Mutating a minibinder against an Oscillospiraceae DUF4314 protein

The target is a DUF4314 domain-containing protein from Oscillospiraceae.

Target sequence: MNRMPSKEQVEYIRERYPAGTRVILHAMGDPQAPPPGTGGTVVYVDDAGQIGVRWDSGSSLALIPGVDSFSRESAQEKNKLRRPQGAER

Starting binder sequence: EVIIMTKKEAEKIAKKIEKKYGLKLLNLNKREIPPSFFTKGGVLYTLEFNEGIATLRVFDNNIRFYLYLKENIEKDKIEGVIVKSIEELLKLVE

The predicted pose of the binder on its target:
């Protein structure tokens, strides 16, 4: 039953988190976790659905979807990259 | 049969990886992973090396071994190698 993520679930994760993707950690239940708010760069997604991250803090602890809390920096970048609308008056 | 890997056994595996790939272990982490929609859980050992990362996902009667080397593009990683015992894993990395 729920032994490991399906091939389809892994492909979904790989599509959302290709290598080079920037992520932000919100919570990871481990004493060695980077502080909340730490940024990192995705290095790999394995066939167990673990997201390998090179954290800016120096850690390489993987993200576990459905367990750890994190987001992509690109969602935040979309909001930051919205151009000021003053020119459209 | 259920596999239980101790930190000492994970350290032994890390030493063999050091020798085989010329790496230096910098940190060993053990995580208990609860079940979720994306994973069934288990125990995850993360072996952080100076020029690589290895993970050992222990679940039920399997150990899933991954090794990522931070070197050039020709040496990517070992991914998805499944062994049925710690002894098999030790042979793989000797």
């Amino acid at each position: 039953m729920n032994r490991m993520p399906s091939k389809e679930q892994v492909e979904y994760i790989r599509e959302r988190y290709p290598a080079g993707t920037r992520v932000i950690l919100h919570a990871m239940g481990d004493p060695q976790a980077p502080p909340p708010g730490t940024g990192g760069t995705v290095v790999y997604v394995d066939d167990a659905g673990q997201i390998g991250v090179r954290w800016d803090s120096g850690s390489s602890l993987a993200l576990i979807p459905g367990v750890d809390s994190f987001s992509r920096e690109s969602a935040q970048e979309k909001n930051k990259l919205r151009r000021p609308q003053g020119a459209e008056r | 049969e259920v596999i239980i890997m101790t930190k000492k056994e994970a350290e032994k595996i890390a030493k063999k990886i050091e020798k085989k790939y010329g790496l230096k272990l910098l940190n060993l982490n053990k995580r208990e992973i609860p079940p979720s929609f994306f994973t069934k859980g288990g125990v995850l050992y993360t072996l952080e090396f100076n020029e690589g990362i290895a993970t050992l996902r222990v679940f039920d009667n399997n150990i899933r071994f991954y090794l990522y080397l931070k070197e050039n593009i020709e040496k990517d990683k070992i991914e998805g190698v499944i062994v049925k015992s710690i002894e098999e894993l030790l042979k793989l990395v000797e």

All structures and outcomes here are computed predictions, not experimental measurements.

The first design makes three binder mutations: Asn29Tyr, Glu48Met and Phe59Asp. Asn29 hydrogen bonds to target Asp30 and Gln32, Glu48 to the backbone of target Ser60, and Phe59 grazes target Arg3. The predicted effect on binding is a large impairment. Tyr29 still rests against target Gln32 and Leu61, but the hydrogen bonds from positions 29 and 48 vanish, and Asp59 finds no lasting partner. Losing those bonds may explain the result, though no single mutation can be blamed.

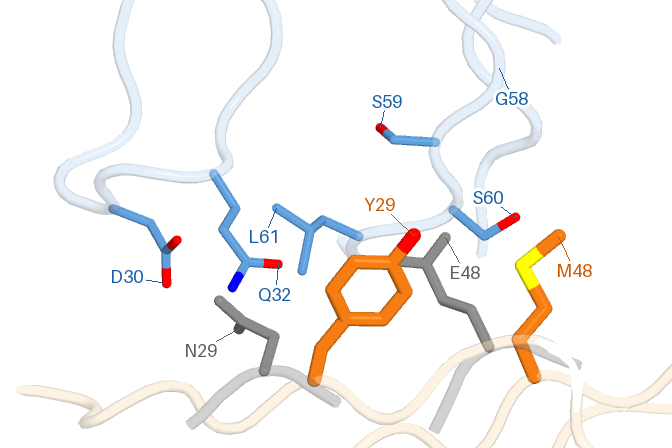
Asn29Tyr and Glu48Met, with old side chains gray and new ones orange, beside target Asp30, Gln32, Ser60 and Leu61 in blue. Here and below, any dashes link polar atoms that lie close in one sampled model; only those that persist from model to model count as bonds in the text.

The next design applies Asn62Glu, Tyr68His and Ile78Pro to the starting binder. Tyr68 lies against target Val43 and Tyr44, while Asn62 and Ile78 make no persistent contact. Predicted binding improves. Glu62 forms a salt bridge with target Arg3, and His68 keeps target Tyr44. Pro78 settles against target Tyr44 and Asp46, and its backbone hydrogen bonds to target Arg14 and Asp47. Nearby, binder Asp76 pairs backbones with target Val45. Proline restricts backbone rotation, so it may hold this loop in a shape that fits. All three mutations carry forward in the current lead.

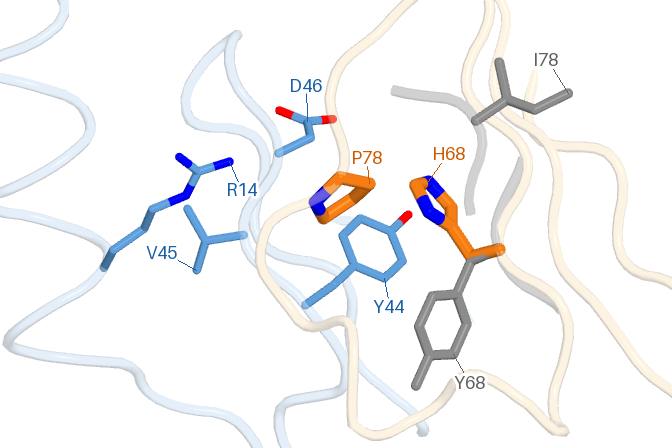
Ile78Pro and Tyr68His near target Arg14, Tyr44, Val45 and Asp46, with the old binder overlaid on the new pose.

Lys40Pro changes a loop residue that touches target Asn2 and Arg3 and hydrogen bonds to the Asn2 backbone. Once it is in the sequence, affinity is expected to be about unchanged. Pro40 contacts target Arg3 and Met4, and binder Phe59 also reaches Met4, while binder Asp76 and Pro78 each lose a backbone hydrogen bond. Gains and losses may cancel, and the mutation is not kept.

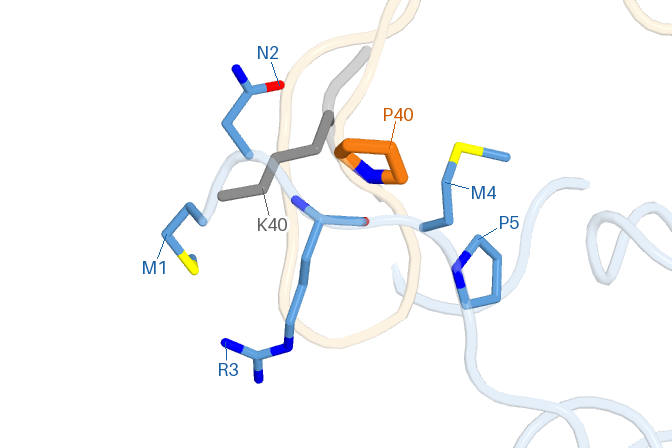
Lys40Pro beside target Asn2, Arg3 and Met4.

Phe37Tyr, Glu48His and Pro78Trp come together. Phe37 has no stable partner, Glu48 bonds to target Ser60, and Pro78 engages target Arg14, Tyr44, Asp46 and Asp47. Where these mutations are made, modelled affinity slips. Tyr37 reaches target Gln9 and the target's C-terminal tail, and His48 bonds to target Asp30. Trp78 lies on target Val43, Tyr44 and Ser60 without proline's backbone bonds, and binder Asn27 and Asn29 lose their bonds to target Gln32. The new contacts apparently fail to repay these losses.

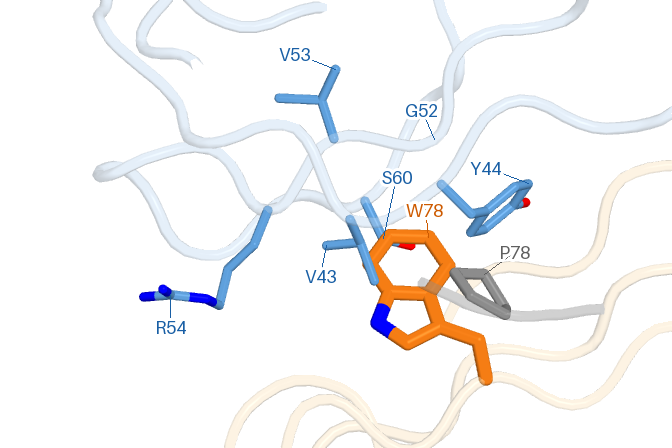
Pro78Trp near target Val43, Tyr44 and Ser60, with the old binder overlaid on the new pose.

Another design combines Lys30Asn, Arg31Pro and Phe59Glu. Lys30 only brushes target Asp30, Arg31 lies against target Met28 and Asp30 and forms a salt bridge with Asp68, and Phe59 touches target Arg3. This form of the binder is predicted to grip far less tightly. It cannot be placed reliably, so its contacts are unknown. Proline removes the positive charge at position 31 and may also distort the strand.

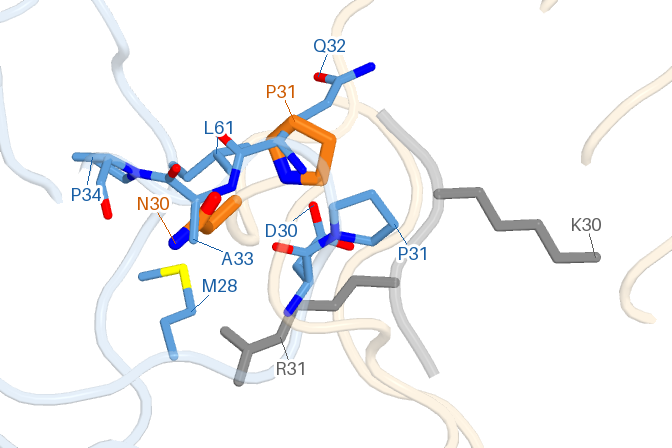
Arg31Pro and Lys30Asn, overlaid on the earlier pose, near target Met28, Asp30 and Gln32.

Lys77Asp reverses the charge of a loop residue resting on target Arg14. The calculations indicate that it disfavors complex formation. Asp77 does gain a salt bridge with that arginine, but binder Lys40, Arg64 and Asp76 lose contact with target Arg3, Met4 and Ala19, respectively. An attractive charge pair seems insufficient when packing loosens elsewhere.

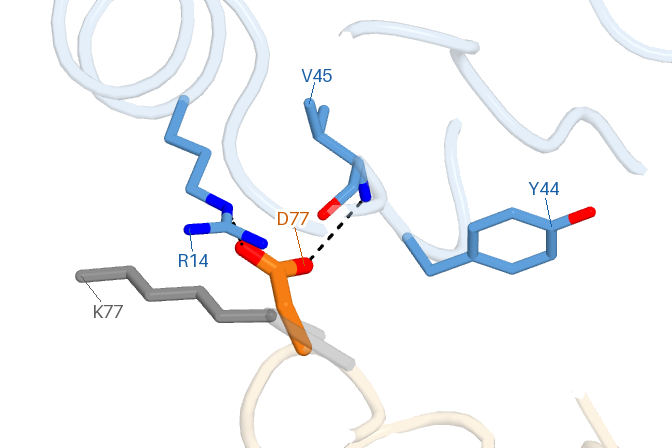
Lys77Asp with target Arg14, Tyr44 and Val45.

Consider next Phe38Glu, Glu48Leu and His68Trp. Phe38 sits against target Gln9, Ile13 and Pro65, Glu48 bonds to target Ser60, and His68 touches target Tyr44. The prediction is a severe impairment, with no dependable model of the complex. A charge beside the target's nonpolar Ile13 and Pro65 could be costly, as could leucine's lack of a hydrogen-bonding side chain, but the effects cannot be separated.

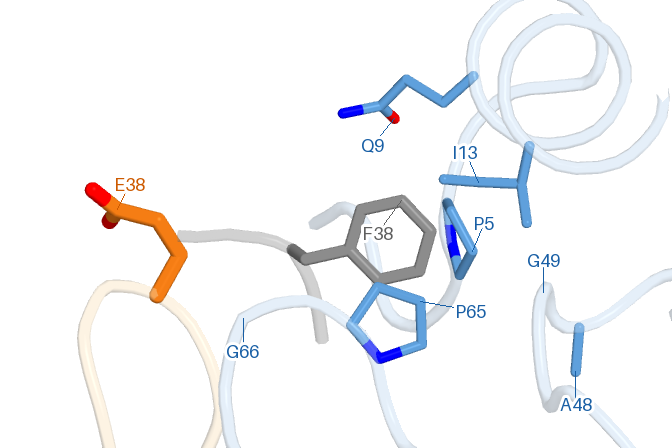
Phe38Glu, overlaid on the earlier pose, among target Pro5, Gln9, Ile13 and Pro65.

Arg64Met replaces a strand residue that touches target Met4 and forms a salt bridge with target Asp47. Computed binding worsens. Met64 contacts target Asp47 and Ala48 but cannot pair charges, and binder Pro78 loses its backbone bonds to target Arg14 and Asp47. The arginine may help organize this acidic patch for the binder loop.

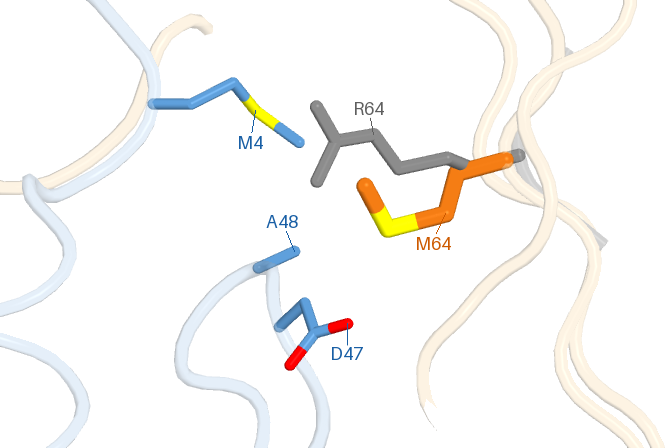
Arg64Met beside target Met4, Asp47 and Ala48.

Lys30Gln, Arg31Glu and Glu48Lys alter residues that respectively skim target Asp30, pair with target Asp68 and bond to target Ser60. Once they are in the sequence, expected affinity is much lower. No trustworthy binding arrangement emerges. Glu31 would face the target's acidic Asp30 and Asp68, so repulsion is one plausible contributor.

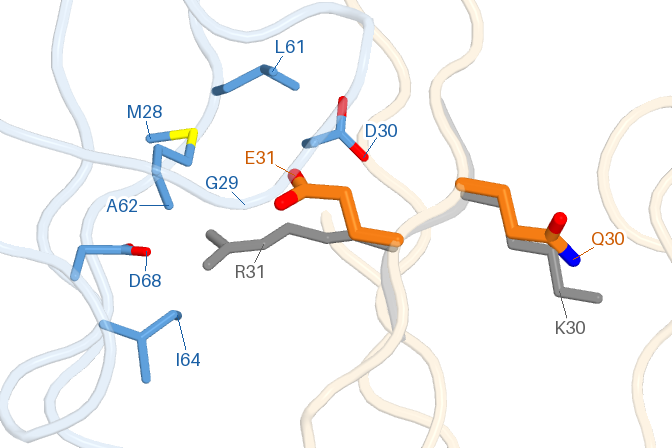
Arg31Glu and Lys30Gln, overlaid on the earlier pose, near target Met28, Asp30 and Asp68.

The following design joins Phe38Ala, Phe59Gln and Lys77Asp. Phe38 covers target Gln9, Ile13 and Pro65, Phe59 meets target Arg3, and Lys77 meets target Arg14. Where these mutations are made, predicted affinity falls steeply. Ala38 and Gln59 hardly reach the target, and Asp77 forms no salt bridge this time. Lys77Asp is already unfavorable alone, and removing the aromatic rings probably adds to the cost.

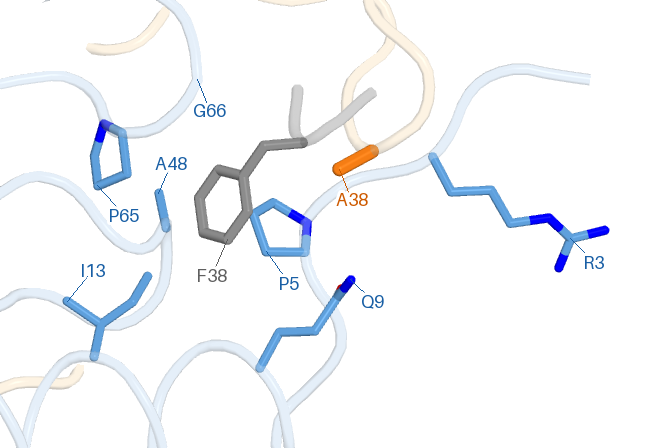
Phe38Ala with target Arg3, Gln9, Ile13 and Pro65.

Asn29His changes a strand residue that hydrogen bonds to target Asp30 and Gln32 and touches target Leu61. The histidine form is predicted to grip far less tightly. His29 keeps all those partners, so local contacts do not explain the result. Elsewhere, binder Asp76 lets go of target Ala19 and Val45, and binder Lys77 of target Arg14. Perhaps the larger side chain shifts how the whole binder sits.

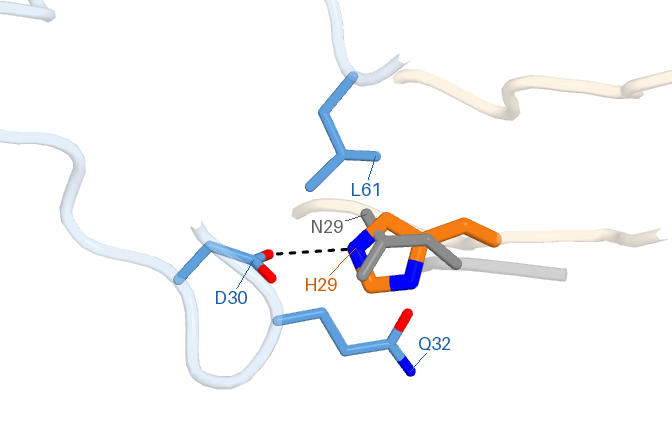
Asn29His beside target Asp30, Gln32 and Leu61.

Phe38Trp enlarges the ring lying on target Gln9, Ile13 and Pro65. The calculations indicate that it is roughly neutral toward complex formation. Trp38 retains these contacts and adds target Tyr12 and Gly66. The site apparently accommodates a larger aromatic without rewarding it, and the current lead keeps phenylalanine.

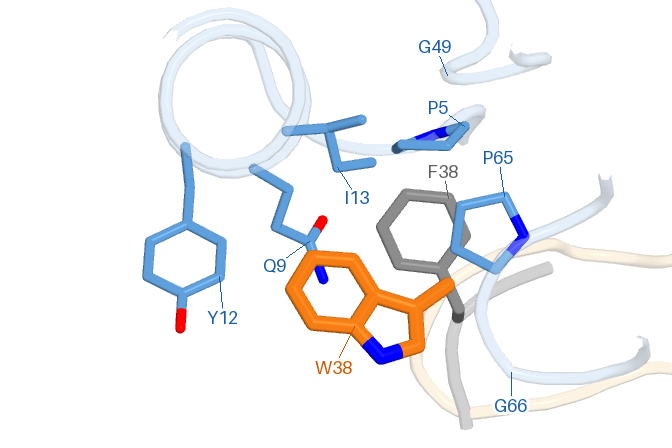
Phe38Trp among target Gln9, Tyr12, Ile13, Pro65 and Gly66.

Ile73Ala shortens a loop side chain that touches target Val43. The predicted effect is an improvement. Ala73 has no lasting target contact, while binder Phe59 gains target Met4 and binder Leu44 loses target Gln50. These contacts offer no clear explanation, although less bulk might let the loop settle more comfortably. Ile73Ala joins the current lead.

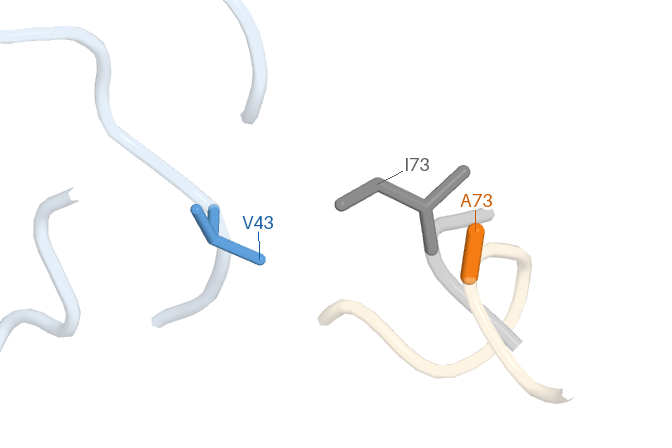
Ile73Ala beside target Val43.

Phe38Val replaces a ring that now contacts target Pro5, Gln9, Ile13, Gly49 and Pro65. Modelled binding worsens. Val38 reaches only target Gly66, which binder Ser36 and Phe37 no longer touch. Being hydrophobic seems not to suffice here, since valine is probably too short to fill the site.

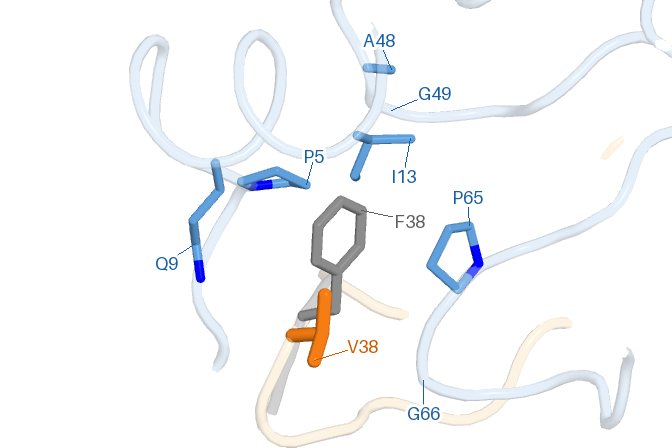
Phe38Val among target Pro5, Gln9, Ile13, Pro65 and Gly66.

Arg31Asn, Asp76Val and Gly80Tyr are made together. Arg31 pairs with target Asp68 and bonds to the backbone of target Ala62, while the backbones of Asp76 and Gly80 bond to target Val45 and Asp47, respectively. With these in the sequence, computed affinity is much lower. The complex is too uncertain to reveal contacts. Losing arginine's charge and reach, or glycine's backbone freedom, could each contribute.

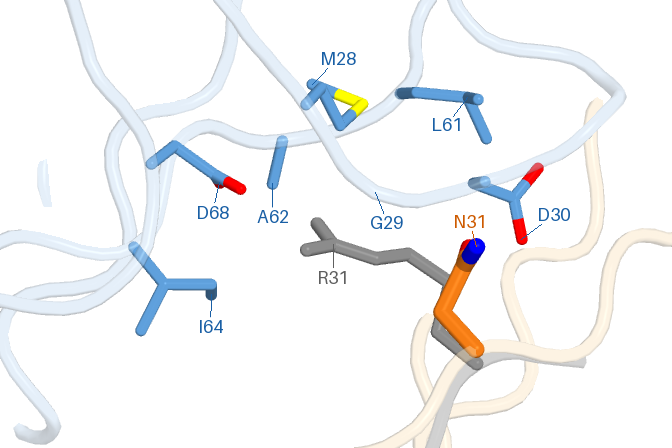
Arg31Asn, overlaid on the earlier pose, near target Met28, Asp30, Ala62 and Asp68.

Phe59Tyr adds a hydroxyl to a strand residue resting on target Met4. Where it is made, predicted affinity slips. Tyr59 still touches that methionine, but binder Phe38 loses target Pro5 and Ile13, and binder Phe37 loses target Gly66. The hydroxyl may unsettle the hydrophobic packing in this region.

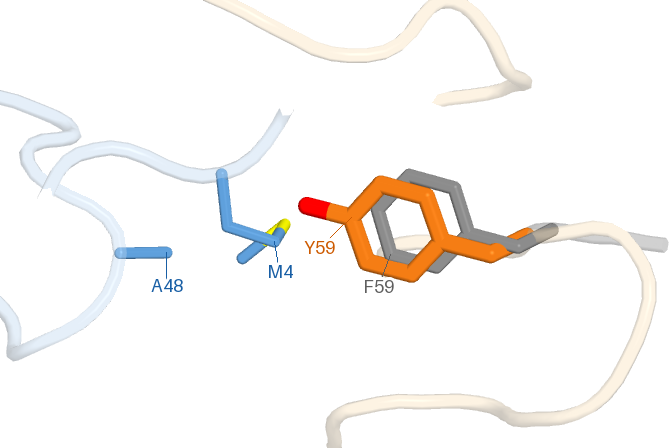
Phe59Tyr beside target Met4 and Ala48.

Now take Asn27Glu, Ile33Met and Pro34Asp. Asn27 hydrogen bonds to target Gln32, Ile33 lies on target Ile64, and Pro34 on target Val67. This form is expected to grip far less tightly, and its position on the target is unresolved. Placing a charged aspartate against nonpolar valine is one possible cause, but any of the three mutations may matter.

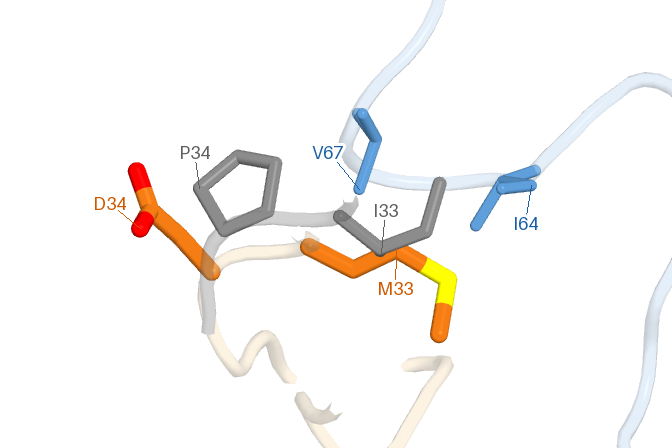
Ile33Met and Pro34Asp with target Ile64 and Val67.

Pro78Ile restores the starting residue where proline touches target Tyr44 and Asp46 and makes backbone bonds to target Arg14 and Asp47. The calculations indicate that it strongly disfavors complex formation. Ile78 holds no persistent contact, and binder Lys77 loses its backbone bond to target Arg14. This reversal isolates proline's contribution and supports the inference that it shapes the loop for binding.

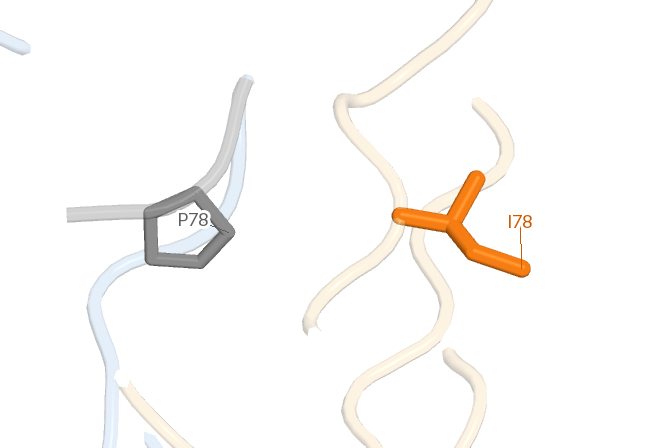
Pro78Ile, with the old binder overlaid on the new pose and no target residue close enough to draw.

The best design overall carries Asn62Glu, Tyr68His, Ile73Ala and Ile78Pro. It is predicted to bind far better than the starting binder, and its interface is modelled with confidence.

Final binder sequence: EVIIMTKKEAEKIAKKIEKKYGLKLLNLNKREIPPSFFTKGGVLYTLEFNEGIATLRVFDNEIRFYLHLKENAEKDKPEGVIVKSIEELLKLVE

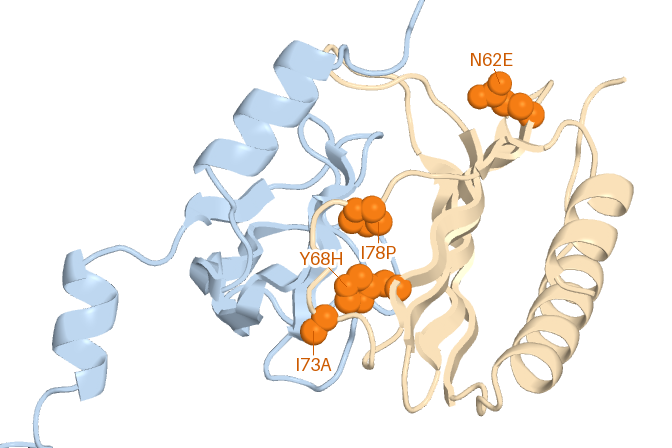
The final complex, with the target pale blue, the binder pale orange and the side chains that differ from the start as orange spheres.

Against this target, the predictions favor proline at binder position 78, in a loop whose backbone bonds to target Arg14, Val45 and Asp47. They favor a large aromatic at position 38, either phenylalanine or tryptophan, against target Gln9, Ile13 and Pro65, and a compact asparagine at position 29 to bond with target Asp30 and Gln32. Single mutations also support alanine over isoleucine at 73, phenylalanine over tyrosine at 59, and arginine over methionine at 64, although that arginine's salt bridge is absent from the final model.

The evidence is less direct for binder residues changed only in groups. It suggests keeping the positive Arg31 near target Asp68, the hydrogen-bonding Asn27 and Glu48 at target Gln32 and Ser60, and the nonpolar Ile33 and Pro34 on target Ile64 and Val67. The individual value of binder Glu62 and His68 remains unknown. The predictions discourage shrinking binder position 38, enlarging 29, making 77 acidic or replacing Pro78, and they favor judging any new contact by what it costs across the rest of the interface.